# Side-chain swaps in a minibinder against 2-hydroxymuconate tautomerase

The target was 2-hydroxymuconate tautomerase, a small enzyme from Pseudomonadota. Its modeled site comprised a β-strand near the amino terminus, an adjacent helix and several loop residues. An 81-residue minibinder paired its first strand with the target's strand through backbone hydrogen bonds.

Target sequence: MPVIRVSWFNDKTDAIKAEVAAELTNVLVQKTGVDKKWVYVIFEDVKPTDWAVAGEIFSPPASSD

Starting binder: SDADYDILRIEIDFGIPLTLLAVEIKDGHAIAVLEDEDGNVIAVEIFLTAPKGFEAIRVDVSVDGSVLTITALFRKKPKHH

Here is the predicted structure of the unmutated complex.
Amino acid sequence: MPVIRVSWFNDKTDAIKAEVAAELTNVLVQKTGVDKKWVYVIFEDVKPTDWAVAGEIFSPPASSD
Amino acid sequence: SDADYDILRIEIDFGIPLTLLAVEIKDGHAIAVLEDEDGNVIAVEIFLTAPKGFEAIRVDVSVDGSVLTITALFRKKPKHH
């Protein structure tokens, strides 16, 4: 039973969430033949300070002048 | 500022073991070509449309066990650069 988890920093509108959920569900149905009623999509809003990679809290990439 | 960046992480757990055969990133899309244990090939195309005024500066695609993960990092475009 497929579970799709979508994470982002900035909260999105309900309309955007609905569109993304439909698009990702359709991708799975078309490519795997799974019945769409078994496809779950979970959205998570993540603060940058709650996001860590390689043991480091999110640090913006260095910018060049 | 925190508003200068956004991330999109999509984790898809197919519930079956997968091998990542190929990745193509172009024009705001990620295409992952996967193979299951039976040798069936599955091509998954995911739109990574950047938020308005942002551009993708990094896209990573990986498979671990049964989970395909796509992570895009977006940065707000400067108006004069």

All structures were computed, and every binding outcome was a prediction from a modeled interface, not a measurement. Each design was compared with its parent, the best design up to that point.

## Aspartate 2 to asparagine

Binder Asp2 lay in a loop, with no steady target contact. With asparagine there, predicted binding was unchanged, and the parent was retained. Asn2 only grazed target Phe58 and Ser59, apparently adding little to the interface.

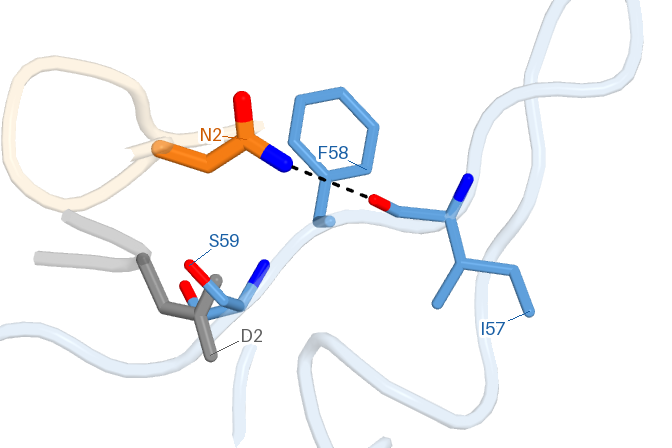
Aspartate 2 to asparagine near target Ile57, Phe58 and Ser59 (blue), with the old binder overlaid on the new pose, the old side chain gray and the new one orange. Only one of the repeated predictions is pictured each time, with dashes for its possible hydrogen bonds; a bond that most other predictions lack is treated as absent in the text.

## Phenylalanine 47 to arginine

Phe47, on the binder's fourth strand, had no consistent partner on the target. The swap to arginine produced a large predicted gain and was carried forward. Arg47 formed salt bridges with Glu19 and Glu23 of the target helix, while binder Thr49 settled against target Val20. A long, positively charged side chain probably suited these acids, which lay one helical turn apart.

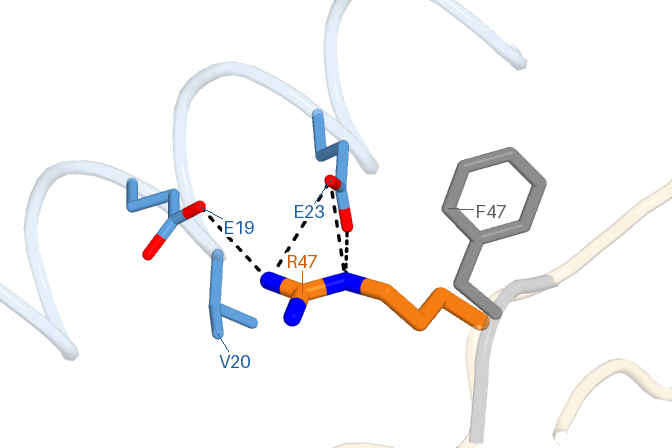
Phenylalanine 47 to arginine, with target Glu19, Val20 and Glu23.

## Phenylalanine 14 to aspartate

The binder's loop residue Phe14 rested against target Leu28 and Thr32. Aspartate was predicted to be tolerated, without displacing the parent. Asp14 touched target Pro2 instead, which may have offset the lost contacts.

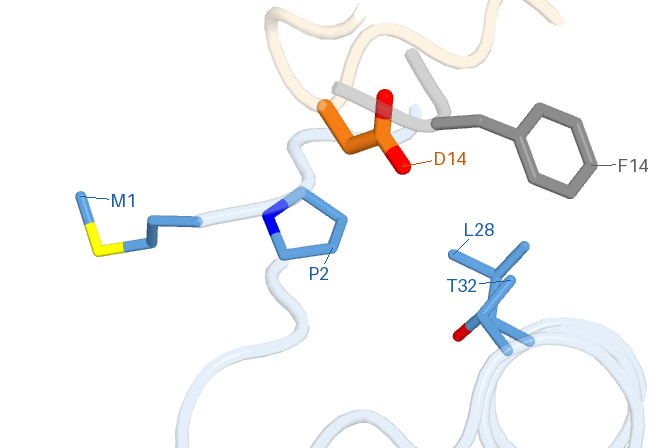
Phenylalanine 14 to aspartate, with target Met1, Pro2, Leu28 and Thr32.

## Leucine 18 to tyrosine and threonine 49 to phenylalanine

Two binder loop residues changed together: Leu18, which lacked steady target contact, and Thr49, which touched target Val20. Computed binding went up, and both swaps were kept. Tyr18 found no partner, whereas Phe49 spread across target Val20, Glu23 and Leu24. Broader coverage of the helix was a plausible cause, although this design did not separate the two swaps.

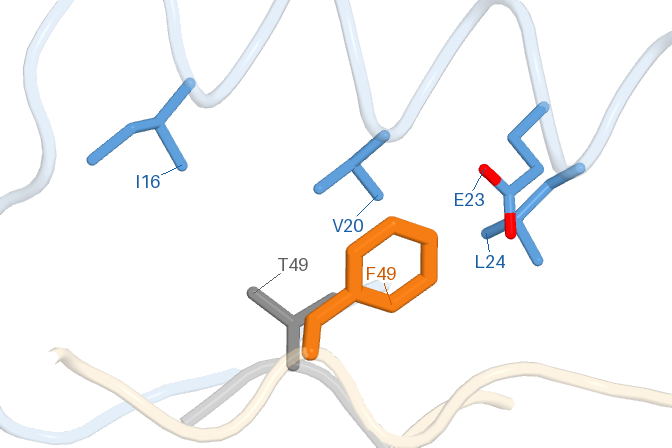
Threonine 49 to phenylalanine, with target Ile16, Val20, Glu23 and Leu24.

## Phenylalanine 14 to glutamine

Binder Phe14, still against target Leu28 and Thr32, was exchanged for glutamine. Predicted binding stayed about level, so phenylalanine remained. Gln14 merely brushed target Pro2, Leu28 and Thr32, suggesting that close packing here mattered little in this parent.

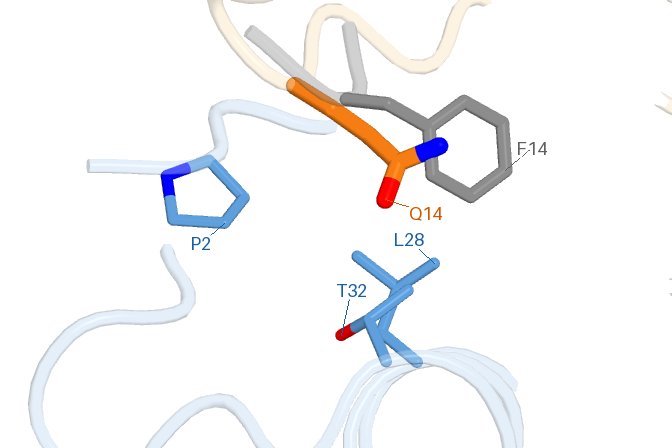
Phenylalanine 14 to glutamine, with target Pro2, Leu28 and Thr32.

## Glutamate 11 to arginine

In the binder's first strand, Glu11 was hydrogen-bonded to target Arg5, backbone to backbone. Arginine left computed binding essentially unchanged and was not adopted. It brought a positive charge close to that of Arg5, but the backbone bond survived and binder Ile7 gained contact with target Trp8, perhaps balancing any repulsion.

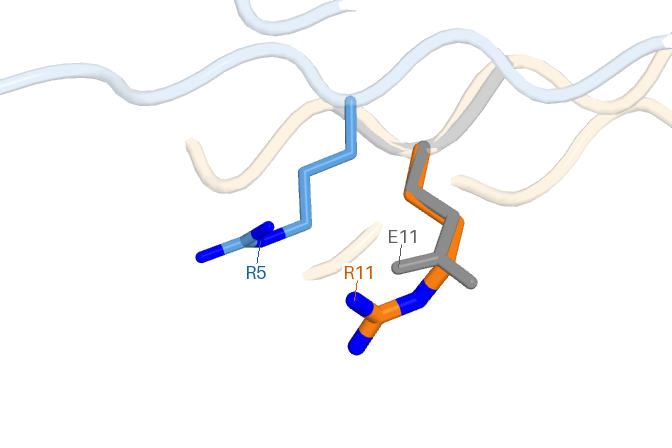
Glutamate 11 to arginine, beside target Arg5.

## Valine 44 to leucine

Val44, on the binder's fourth strand, only just reached target Val27 and Lys31. Leucine was predicted to boost binding, and this design became the parent. Leu44 lay against both helix residues, its extra length probably closing a gap. The gain came although binder Phe14 lost contact with target Leu28 and the backbone of binder Ala43 lost a hydrogen bond to target Lys31.

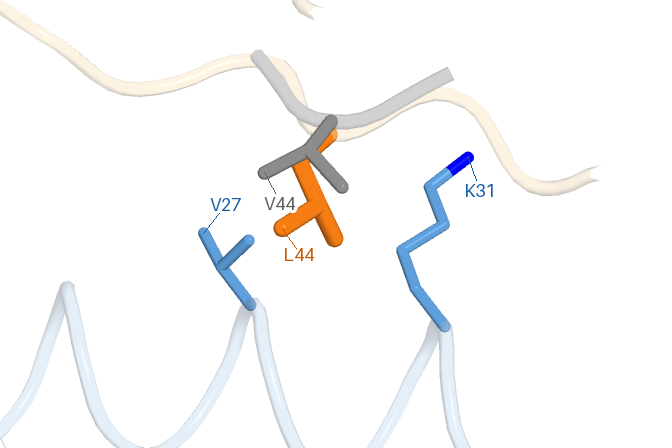
Valine 44 to leucine, with target Val27 and Lys31.

## Aspartate 2 to proline

Binder Asp2, still without a steady partner, was replaced by proline. Predicted binding improved, and the swap was kept. The new ring met target Pro60, while binder Tyr5 left target Pro60 and Pro61. Binder Asp6 also lost a hydrogen bond to the backbone of target Phe9 and approached the like charge of target Asp11. Proline's nonpolar contact and restricted backbone may have outweighed these costs.

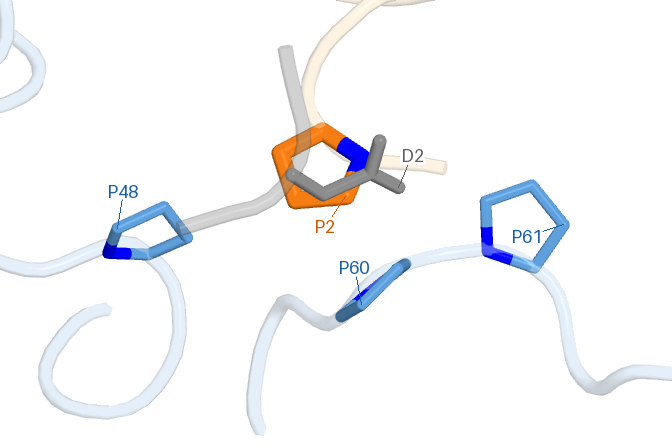
Aspartate 2 to proline, with target Pro48, Pro60 and Pro61.

## Isoleucine 12 to valine

From the binder's first strand, Ile12 contacted target Ile4 and Leu28. Shortening it to valine was predicted to be neutral, and the parent stood. Val12 held the same partners, and binder Leu44 also reached Leu28, so the smaller branched side chain appeared sufficient for this hydrophobic patch.

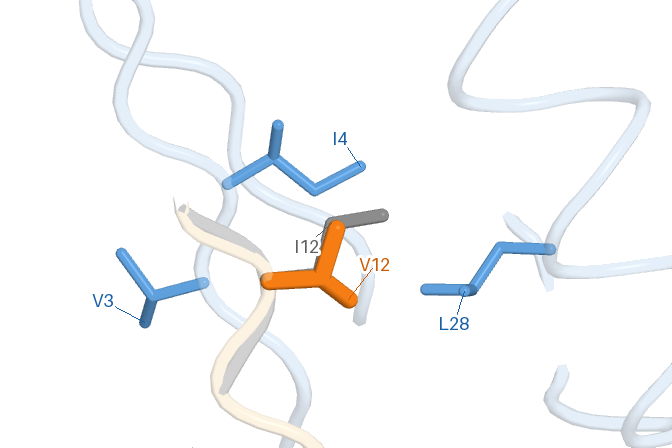
Isoleucine 12 to valine, with target Val3, Ile4 and Leu28.

## Isoleucine 42 to tryptophan

Ile42, on the binder's fourth strand, lightly touched target Lys31 and Thr32. With tryptophan, computed binding went down sharply, and the swap was dropped. Trp42 leaned on Lys31, and binder Phe14 regained target Leu28. These contacts did not explain the loss, though the bulky ring may have been hard to accommodate.

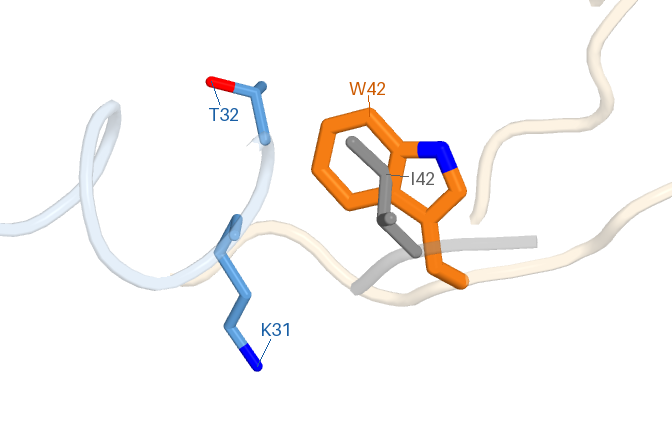
Isoleucine 42 to tryptophan, with target Lys31 and Thr32.

## Phenylalanine 49 to histidine

Binder Phe49 covered target Val20, Glu23 and Leu24. Histidine was predicted to diminish binding and was not kept. His49 stayed against Val20 and hydrogen-bonded to Glu23, but no longer reached Leu24. The polar bond apparently failed to repay the lost hydrophobic contact.

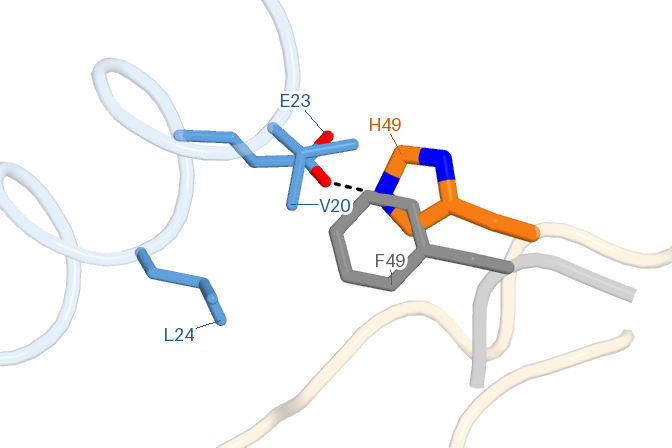
Phenylalanine 49 to histidine, with target Val20, Glu23 and Leu24.

## Phenylalanine 49 to isoleucine

The same binder ring, spanning target Val20, Glu23 and Leu24, was next changed to isoleucine. The result was a predicted loss, so Phe49 stayed. Ile49 retained only Val20. Together with the histidine design, this suggested that the position needed reach as well as nonpolar character.

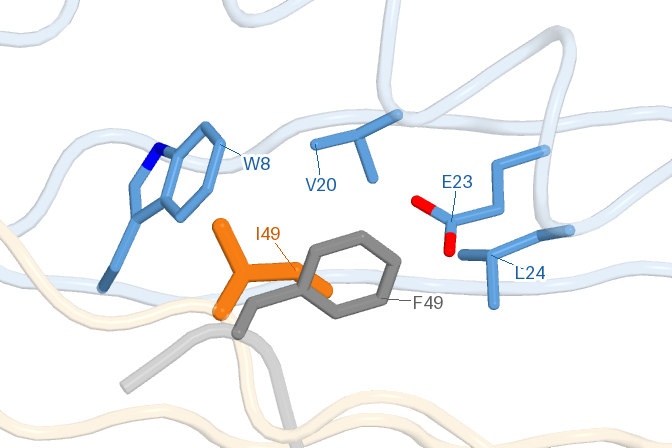
Phenylalanine 49 to isoleucine, with target Trp8, Val20, Glu23 and Leu24.

## Phenylalanine 14 to histidine

In this parent, binder Phe14 touched only target Thr32. Histidine reduced predicted binding and was set aside. His14 made no lasting target contact, but lost packing alone was a poor explanation, since aspartate and glutamine had been tolerated. Those swaps were made in earlier parents, so the context may have mattered.

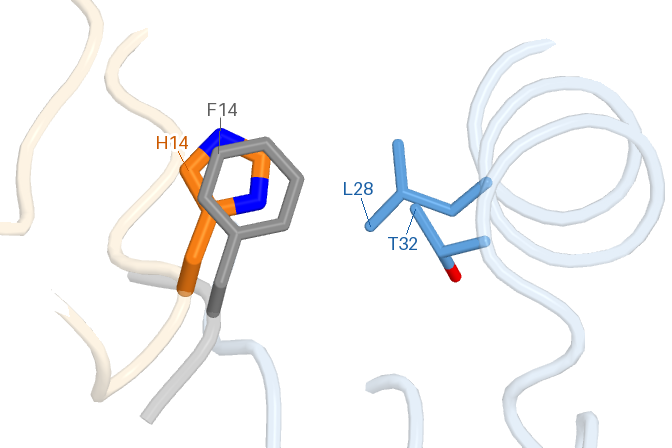
Phenylalanine 14 to histidine, with target Leu28 and Thr32.

## Glutamate 11 to tryptophan

Binder Glu11, paired through its backbone with target Arg5, was changed to tryptophan. The swap was predicted to be damaging, and glutamate remained. Trp11 preserved the backbone bond and lay against Arg5, leaving no clear cause among the contacts. Because arginine had been tolerated, the rigid bulk of the ring was a likelier problem than the missing negative charge.

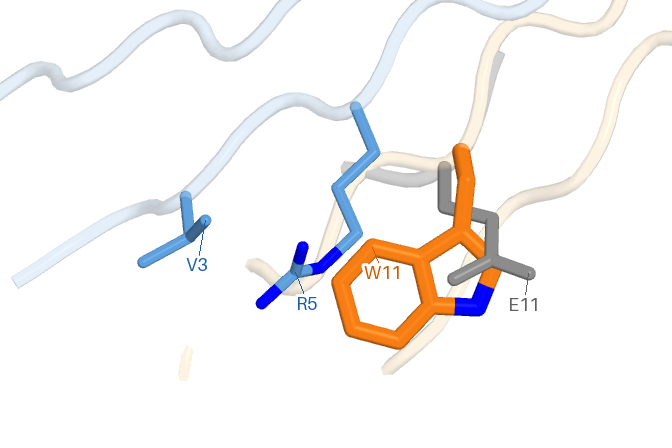
Glutamate 11 to tryptophan, with target Val3 and Arg5.

## Leucine 73 to isoleucine

Leu73, on the binder's sixth strand, sat against target Phe58. Computed binding scarcely moved with isoleucine, and the parent was retained. Ile73 only skimmed the ring, which implied that a snug fit there was not essential.

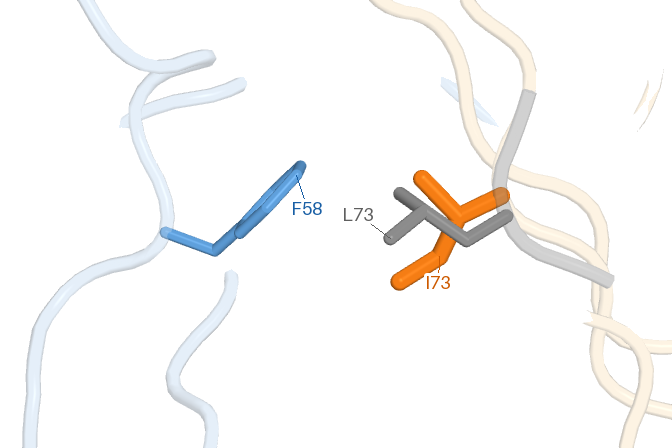
Leucine 73 to isoleucine, beside target Phe58.

## Arginine 9 to glutamate and isoleucine 12 to phenylalanine

Both swaps fell in the binder's first strand, where Arg9 shared a backbone hydrogen bond with target Ser7 and Ile12 contacted target Ile4 and Leu28. Predicted binding was reduced, and neither was carried forward. Glu9 kept the bond and touched target Trp51. Phe12 held Ile4 but lost Leu28, and binder Phe14 parted from target Thr32. The ring at position 12 may have fitted poorly, but its effect could not be separated from the charge reversal.

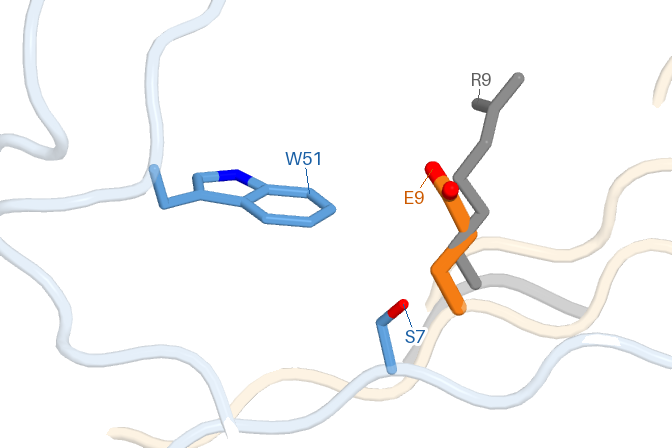
Arginine 9 to glutamate, with target Ser7 and Trp51.

## The best-ranked design

The best design combined Pro2, Tyr18, Leu44, Arg47 and Phe49, and its predicted binding was greatly improved over the start. Its interface was modeled with confidence.

Final binder: SPADYDILRIEIDFGIPYTLLAVEIKDGHAIAVLEDEDGNVIALEIRLFAPKGFEAIRVDVSVDGSVLTITALFRKKPKHH

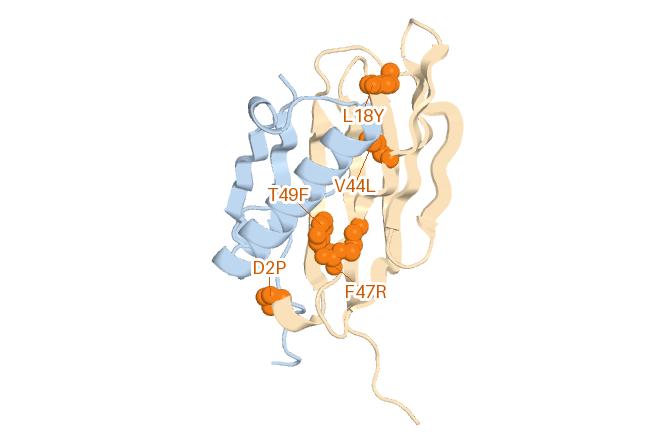
The whole final complex, with the target pale blue, the binder pale orange and side chains that differ from the start as orange spheres.

## What the predictions favored

The favored binder paired the backbone of residues 9, 11 and 13 with target Ser7, Arg5 and Val3. Nonpolar side chains accompanied this pairing: binder Ile7 met target Phe9, Trp51 and Phe58, while binder Leu8 and Ile10 met target Trp8 and Leu24, respectively. Binder Asp6 formed a salt bridge with target Lys12. These four binder side chains were never varied.

Along the target helix, the predictions favored a positive side chain at binder position 47 for target Glu19 and Glu23, a broad nonpolar ring at 49 for Val20 and Leu24, and leucine's reach at 44 toward Lys31. Elsewhere, proline suited binder position 2, opposite target Pro60, and either isoleucine or valine served at 12.

The predictions argued against tryptophan at binder position 11 and especially at 42, histidine at 14 or 49, isoleucine at 49, and Glu9 combined with Phe12. Added size appeared useful only where its shape and chemistry matched the facing surface.